Side-chain substitutions in a minibinder against a DUF192 protein

The surface covered by our binder combined an exposed strand edge, loops bearing aromatic and aliphatic side chains, and a scattering of charged residues, many of them lysines. It belonged to a DUF192 domain-containing protein from Alphaproteobacteria.

Target sequence: MKNPSIFIFLIFFLTSDIYAGKLSNIKVFNSDGDYVSYEVEIVTSPEEQERGLMFRDKLKKKEGMLFIFDSPKKASFWMKNTLISLDLIYIKKNGLIDSIYRDLEPMSLKKIKSKSKVKAVLEIPGGDSKLYGINNNSFINIDMIEGN

Starting binder, 93 residues: RLVDDDDDAGKTPEQLALLEEEQEIDMGIGKEFNRQAEALSDLTEAILKDNPDLSEEEQEEVREEHRKTMRELEKEAWKQIDEVEEIYEELLQ

Predicted structure:
């Protein structure tokens, strides 16, 4: 009797914007002046940062997550409950690279620590840093992204 | 994902086994959430496809309800993960 009404009222909406958090375009510059662009979810709250990319069974090409801290700190990350391989890039306040960890193993409980105080962390698909030439001479202008 | 750096000591074999057990349970919760999210997305897509004469406002109502339902599924999955984490934090003490 009310079957069609239940389906209509239970349904619903195919935009991912609210669901995926804030989306921003960022550029990662290499030493040659070339860059690669990423569409990133920006996560700034402790709850969002602790959740990270948990549950994600895929990450599209040139998509990622950018963690931005209120102030520079030594950070520790892991791959607990993370189903996909990631490259992890620790980024200093000035946008220079602190360290890059490549091809992180899904589900690993090993802690991955920054070497110095960092302002941001970029997570991208595993293998991308090698593919696009992102290395310790790369930089990201995070001032444009956060506005702080 | 971000984690507290309050334990630099190596873990015992028993502690590692508990963390692995927790992760197996969490993975099951995550897989079930992913299944439910895919099913919801498939249903929403079918409704919009089967009703091409909906106004833009009516289509937006469909999309808004999808977003609300998706958020509820996500909240339930996170609630289950948090409950499992609390149990295993107690066991690891």
């Amino acid at each position: 009797m009310k079957n069609p009404s239940i389906f209509i009222f239970l349904i619903f909406f195919l935009t991912s914007d609210i669901y995926a958090g804030k989306l921003s375009n960022i550029k990662v510059f290499n030493s040659d002046g070339d860059y690669v662009s990423y569409e990133v979810e920006i996560v700034t709250s402790p709850e969002e940062q602790e959740r990270g990319l948990m549950f994600r069974d895929k990450l599209k090409k040139k998509e990622g997550m950018l963690f931005i801290f209120d102030s520079p700190k030594k950070a520790s990350f892991w791959m607990k409950n993370t189903l996909i391989s990631l490259d992890l890039i620790y980024i200093k306040k000035n946008g220079l690279i602190d360290s890059i960890y490549r091809d992180l193993e899904p589900m690993s409980l090993k802690k991955i620590k920054s070497k110095s105080k960092v302002k941001a962390v970029l997570e991208i698909p595993g293998g991308d840093s090698k593919l696009y030439g992102i290395n310790n001479n790369s930089f990201i202008n995070i001032d444009m992204i956060e506005g702080n | 994902r971000l984690v507290d750096d309050d334990d630099d000591a190596g873990k015992t074999p028993e502690q590692l086994a508990l963390l692995e057990e927790e992760q197996e349970i969490d993975m099951g919760i995550g897989k079930e959430f992913n299944r439910q999210a895919e099913a919801l997305s498939d249903l929403t897509e079918a409704i919009l496809k089967d009703n091409p004469d909906l106004s833009e406002e009516e289509q937006e109502e469909v999309r808004e309800e999808h977003r609300k339902t998706m958020r509820e599924l996500e909240k339930e999955a996170w609630k289950q993960i948090d409950e499992v984490e609390e149990i295993y934090e107690e066991l690891l003490q």

All structures here were computed, and the effect of each substitution was inferred from the predicted interface rather than measured.

At the start, the binder's N-terminal loop lay along the target strand running from Ser76 to Trp78. Its first helix crossed the target loops around Lys80 and Met107, and its second helix reached target Arg51, Met54 and Phe55. Each mutant was made from the best design so far, which I'll call the working design, and compared with it.

1. The first mutant combined V3L and K11F, and predicted affinity rose sharply. In the binder's loop, Leu3 kept valine's backbone hydrogen bond with target Ser76 and its packing against Ser76, Phe77, Trp78 and Lys111. Binder Lys11 had made no lasting contact, whereas Phe11 lay against target Trp78 and Lys111. An aromatic ring suits both an indole and a lysine's hydrocarbon stem, so this was a plausible source of the gain. But the binder also shifted, its Asp5 trading a salt bridge with target Lys113 for one with Lys111, and neither substitution was tested alone. Both were carried forward.

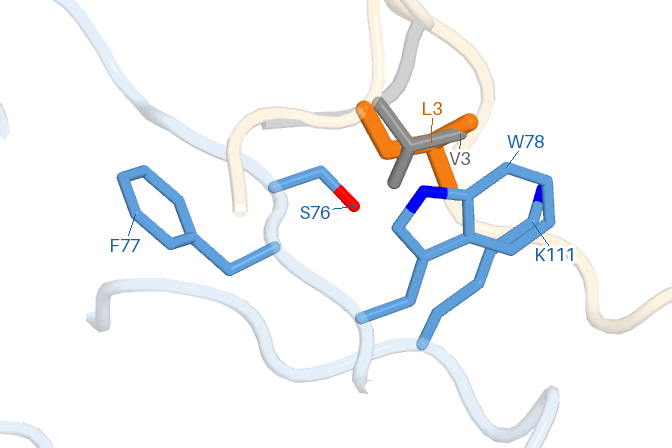
V3L beside target Ser76, Phe77, Trp78 and Lys111, with the old side chain gray, the new one orange and target residues blue. Here and below, any dashes link polar atoms that lie close in one sampled model; the discussion ignores those that don't recur across predictions.

2. Q23M, in the first helix, left predicted affinity about level. The glutamine had rested on target Lys80 and Met107 and hydrogen-bonded to the backbone of Asn81 and Met107. Methionine gave up those bonds and lay against target Lys80 and Leu109, so nonpolar contact may have made up the difference. The working design kept Gln23.

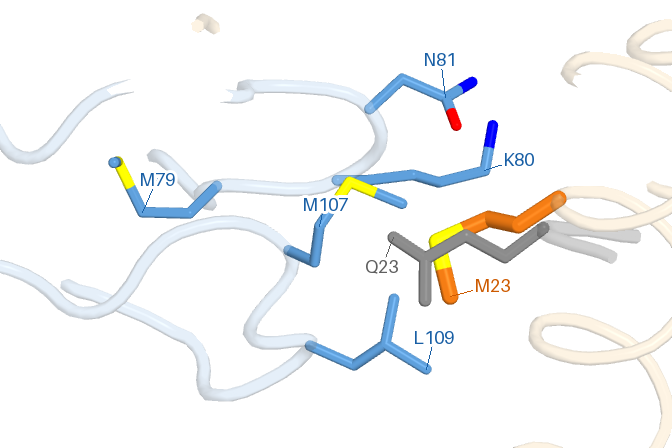
Q23M among target Met79, Lys80, Asn81, Met107 and Leu109.

3. Next door, E22D was predicted to be harmless, with no gain to carry forward. Like glutamate, aspartate touched target Lys80 and formed a salt bridge with it. The flexible lysine could apparently meet a carboxylate at either length.

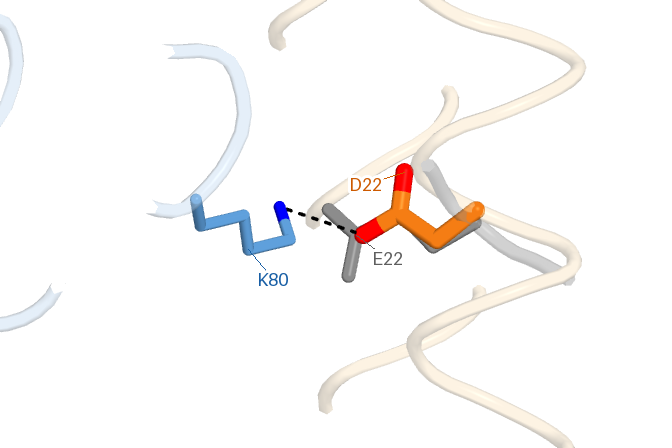
E22D with target Lys80.

4. With L16Y, also in the first helix, predicted affinity hardly moved. The binder repositioned, but tyrosine leaned on target Leu109 as leucine had. The larger ring found no additional partner, and Leu16 stayed.

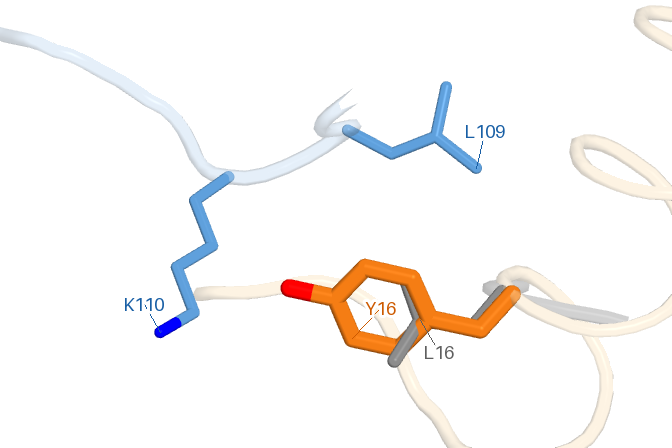
L16Y near target Leu109 and Lys110.

5. In the second helix, D82W made no appreciable difference to predicted affinity. Aspartate had formed a salt bridge with target Arg51 while sitting near the like charge of Glu47. Tryptophan packed against that arginine as the binder shifted. Losing an attraction and a repulsion together may have been an even trade, and the substitution was not kept.

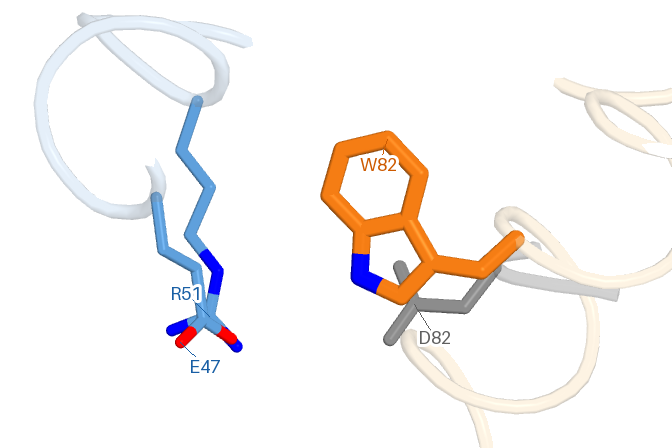
D82W with target Glu47 and Arg51.

6. The pair D8E and L19F was predicted to be neutral. In the loop, binder Asp8 had formed a salt bridge with target Lys113, which Glu8 only grazed. In the first helix, Leu19 had touched target Trp78, Lys80 and Leu109, and Phe19 retained Trp78 and Leu109. Either the lost contacts mattered little or the substitutions offset each other. Neither was adopted.

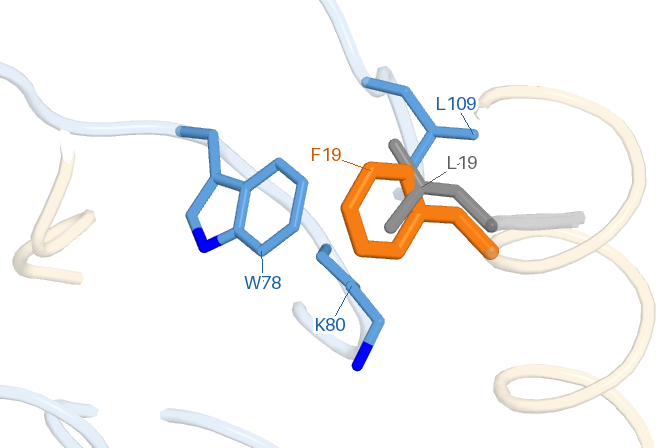
L19F among target Trp78, Lys80 and Leu109.

7. G30R raised predicted affinity. This glycine in the first helix had scarcely reached target Phe12, whereas arginine lay against target Phe55. Arginine's long stem and flat, charged tip both suit an aromatic ring, and replacing glycine may also have steadied the helix. Arg30 joined the working design.

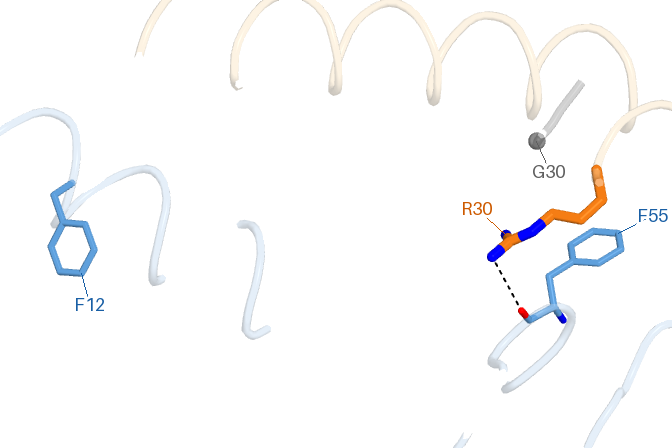
G30R with target Phe12 and Phe55.

8. Q23M returned on this new background, and predicted affinity was essentially unchanged. Methionine again lacked glutamine's hydrogen bonds to the target backbone, this time touching Lys80, Met107 and Leu109. Nearby, binder Glu22 and Met27 lost their packing against target Lys80 and Met107, respectively. It looked like another balanced exchange, and Gln23 remained.

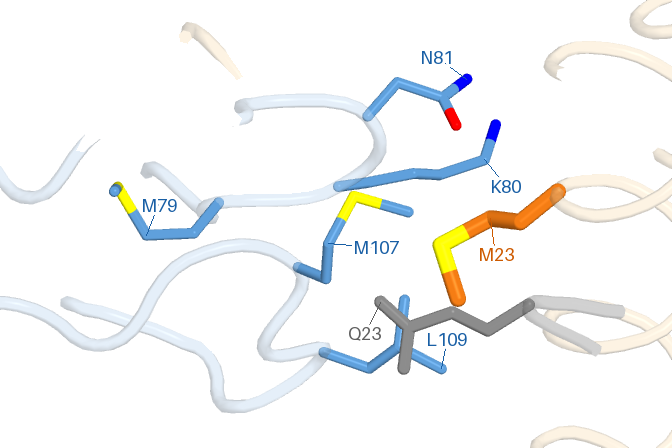
Q23M beside target Met79, Lys80, Asn81, Met107 and Leu109.

9. Near the N-terminus, L2Y was predicted to be neither helpful nor harmful. Tyrosine preserved leucine's backbone hydrogen bond with target Gln49 and its packing against Gln49, Phe69 and Phe77, adding Glu50 as the binder moved. The site seemed to have room for a ring without rewarding it, so Leu2 was retained.

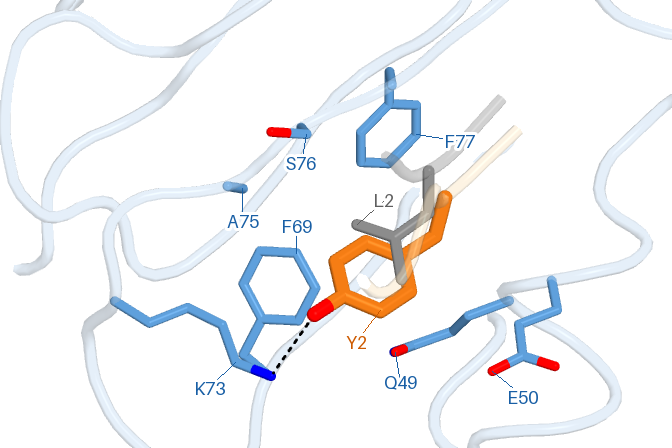
L2Y with target residues including Gln49, Glu50, Phe69 and Phe77.

10. When L3E and R30V were made together, predicted affinity fell. Binder Glu3 kept leucine's contacts and even added a hydrogen bond to target Ser76, while Val30 still touched target Phe55, so the contacts alone did not explain the drop. Placing a carboxylate against target Phe77 and Trp78 may have stripped it of water, and valine is shorter than arginine and less comfortable in a helix. The binder shifted too, and the two effects could not be separated. Both substitutions were discarded.

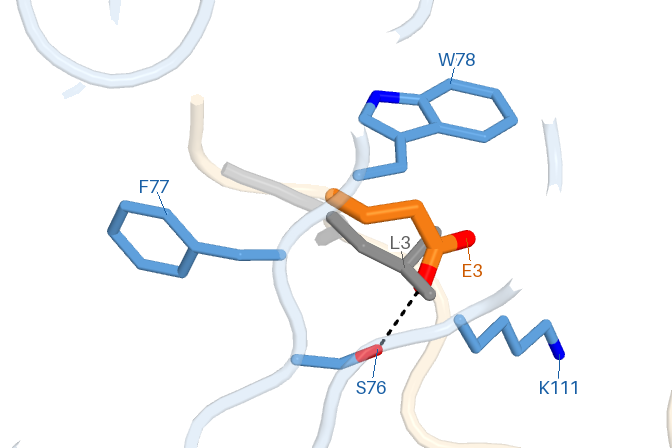
L3E beside target Ser76, Phe77, Trp78 and Lys111.

11. E60R reversed a charge in the second helix, and predicted affinity held steady. Neither side chain made a consistent contact with the target, and the working design stood.

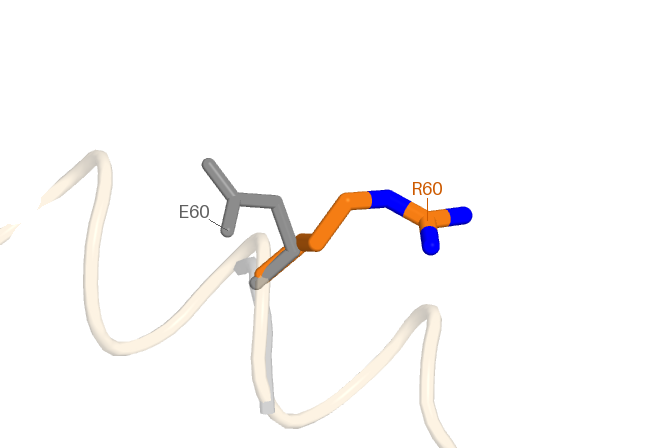
E60R, with the old binder laid onto the new pose and no target residue near enough to draw.

12. At the same position, E60K was predicted to be harmless. Lysine found no regular partner either, suggesting that the charge here mattered little to the interface. Glu60 stayed.

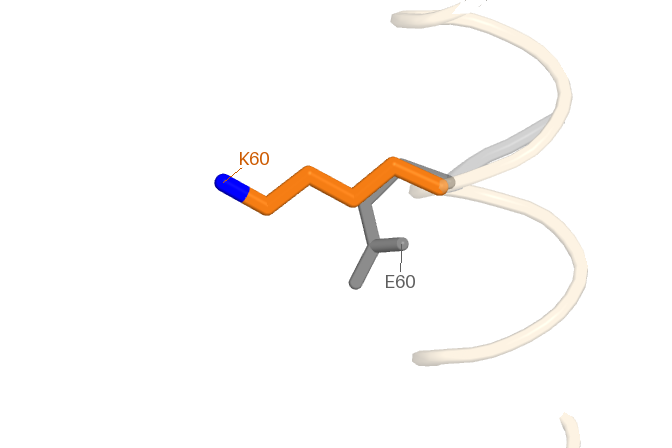
E60K, with the old binder superimposed on the new pose and no target residue within drawing range.

13. D8E, now on its own, left predicted affinity much as it was. Aspartate's salt bridge with target Lys113 gave way to a hydrogen bond from the binder's backbone to that lysine. The bridge therefore appeared dispensable, though the working design kept Asp8.

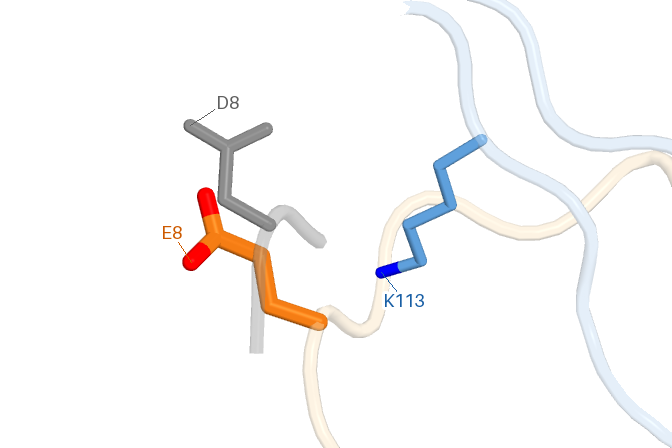
D8E with target Lys113.

14. At the tip of the binder's loop, R1P was predicted to be helpful. Arginine had hydrogen-bonded to the backbone of target Glu50 and Lys80 and, through its own backbone, to Glu123, but it had also put a positive side chain near Lys80. Proline lost those bonds while keeping the packing against target Glu50, Arg51, Met54 and Trp78 and the backbone hydrogen bond with Trp78. Relief from repulsion, or a stiffer terminus, may have outweighed both the missing bonds and some packing lost along the first helix. Pro1 was carried forward.

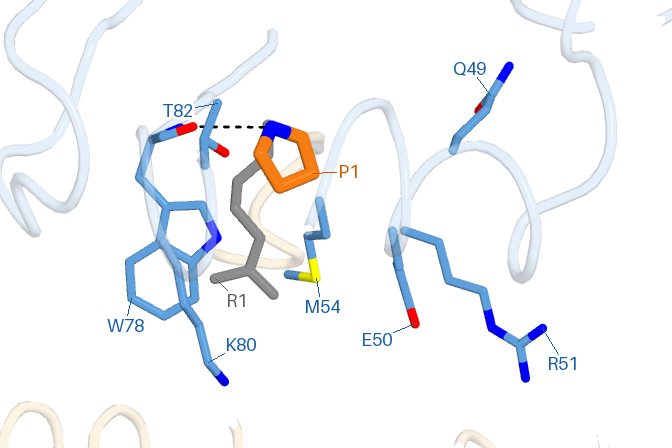
R1P among target residues including Glu50, Arg51, Met54, Trp78 and Lys80.

15. T69I, in the second helix, had no notable effect on predicted affinity. Neither threonine nor isoleucine reliably touched the target, so the added nonpolar surface presumably had nothing there to cover. It was not kept.

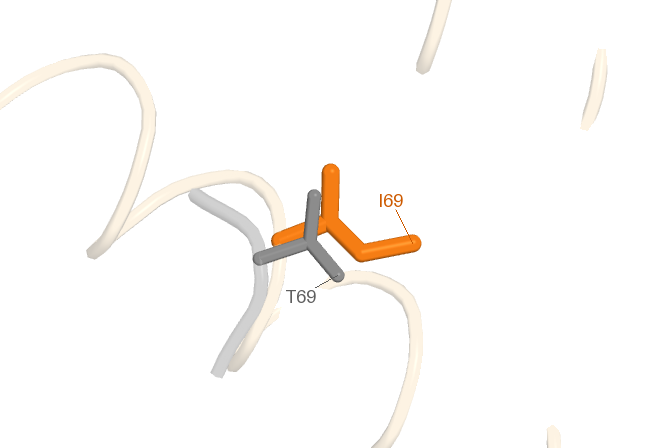
T69I, with no target residue close enough to draw.

The best design overall was mutant 14, which carried R1P, V3L, K11F and G30R. Its predicted affinity was far above that of the start, and its interface was modelled with confidence.

Final sequence: PLLDDDDDAGFTPEQLALLEEEQEIDMGIRKEFNRQAEALSDLTEAILKDNPDLSEEEQEEVREEHRKTMRELEKEAWKQIDEVEEIYEELLQ

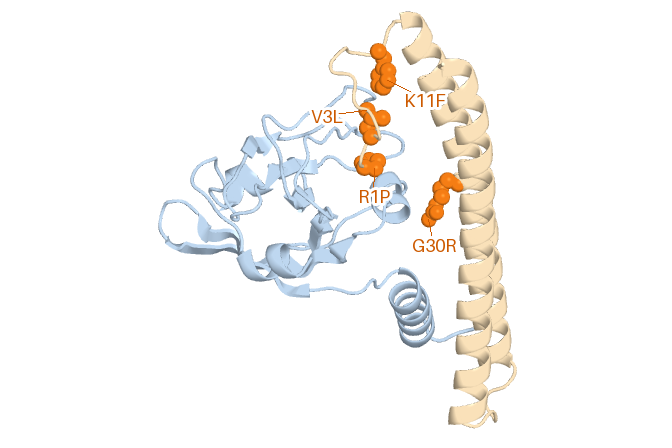
The final complex, with the target pale blue, the binder pale orange and side chains that differ from the start as orange spheres.

So what did this target want from a binder? The predictions favored an N-terminal segment whose backbone paired with target Trp78, Gln49 and Ser76 and whose side chains were uncharged: proline at position 1, leucine or tyrosine at 2, and leucine at 3. They also favored covering the target's aromatic rings, with binder Phe11 and Leu19 on target Trp78, and binder Met27, Arg30, Trp78 and Ile81 on target Phe55, although Leu3 and Phe11 earned their place only as a pair.

Around that core, binder position 22 accepted either acid opposite target Lys80, and binder Gln23 and Asp26 supplied hydrogen bonds to target Asn81, with methionine an even swap at 23. Larger rings at binder positions 2, 16 and 82 brought no predicted gain, nor did changes away from the interface at 60 and 69. The predictions argued against arginine at position 1 beside target Lys80, against leaving glycine at 30, and against combining glutamate at 3 with valine at 30.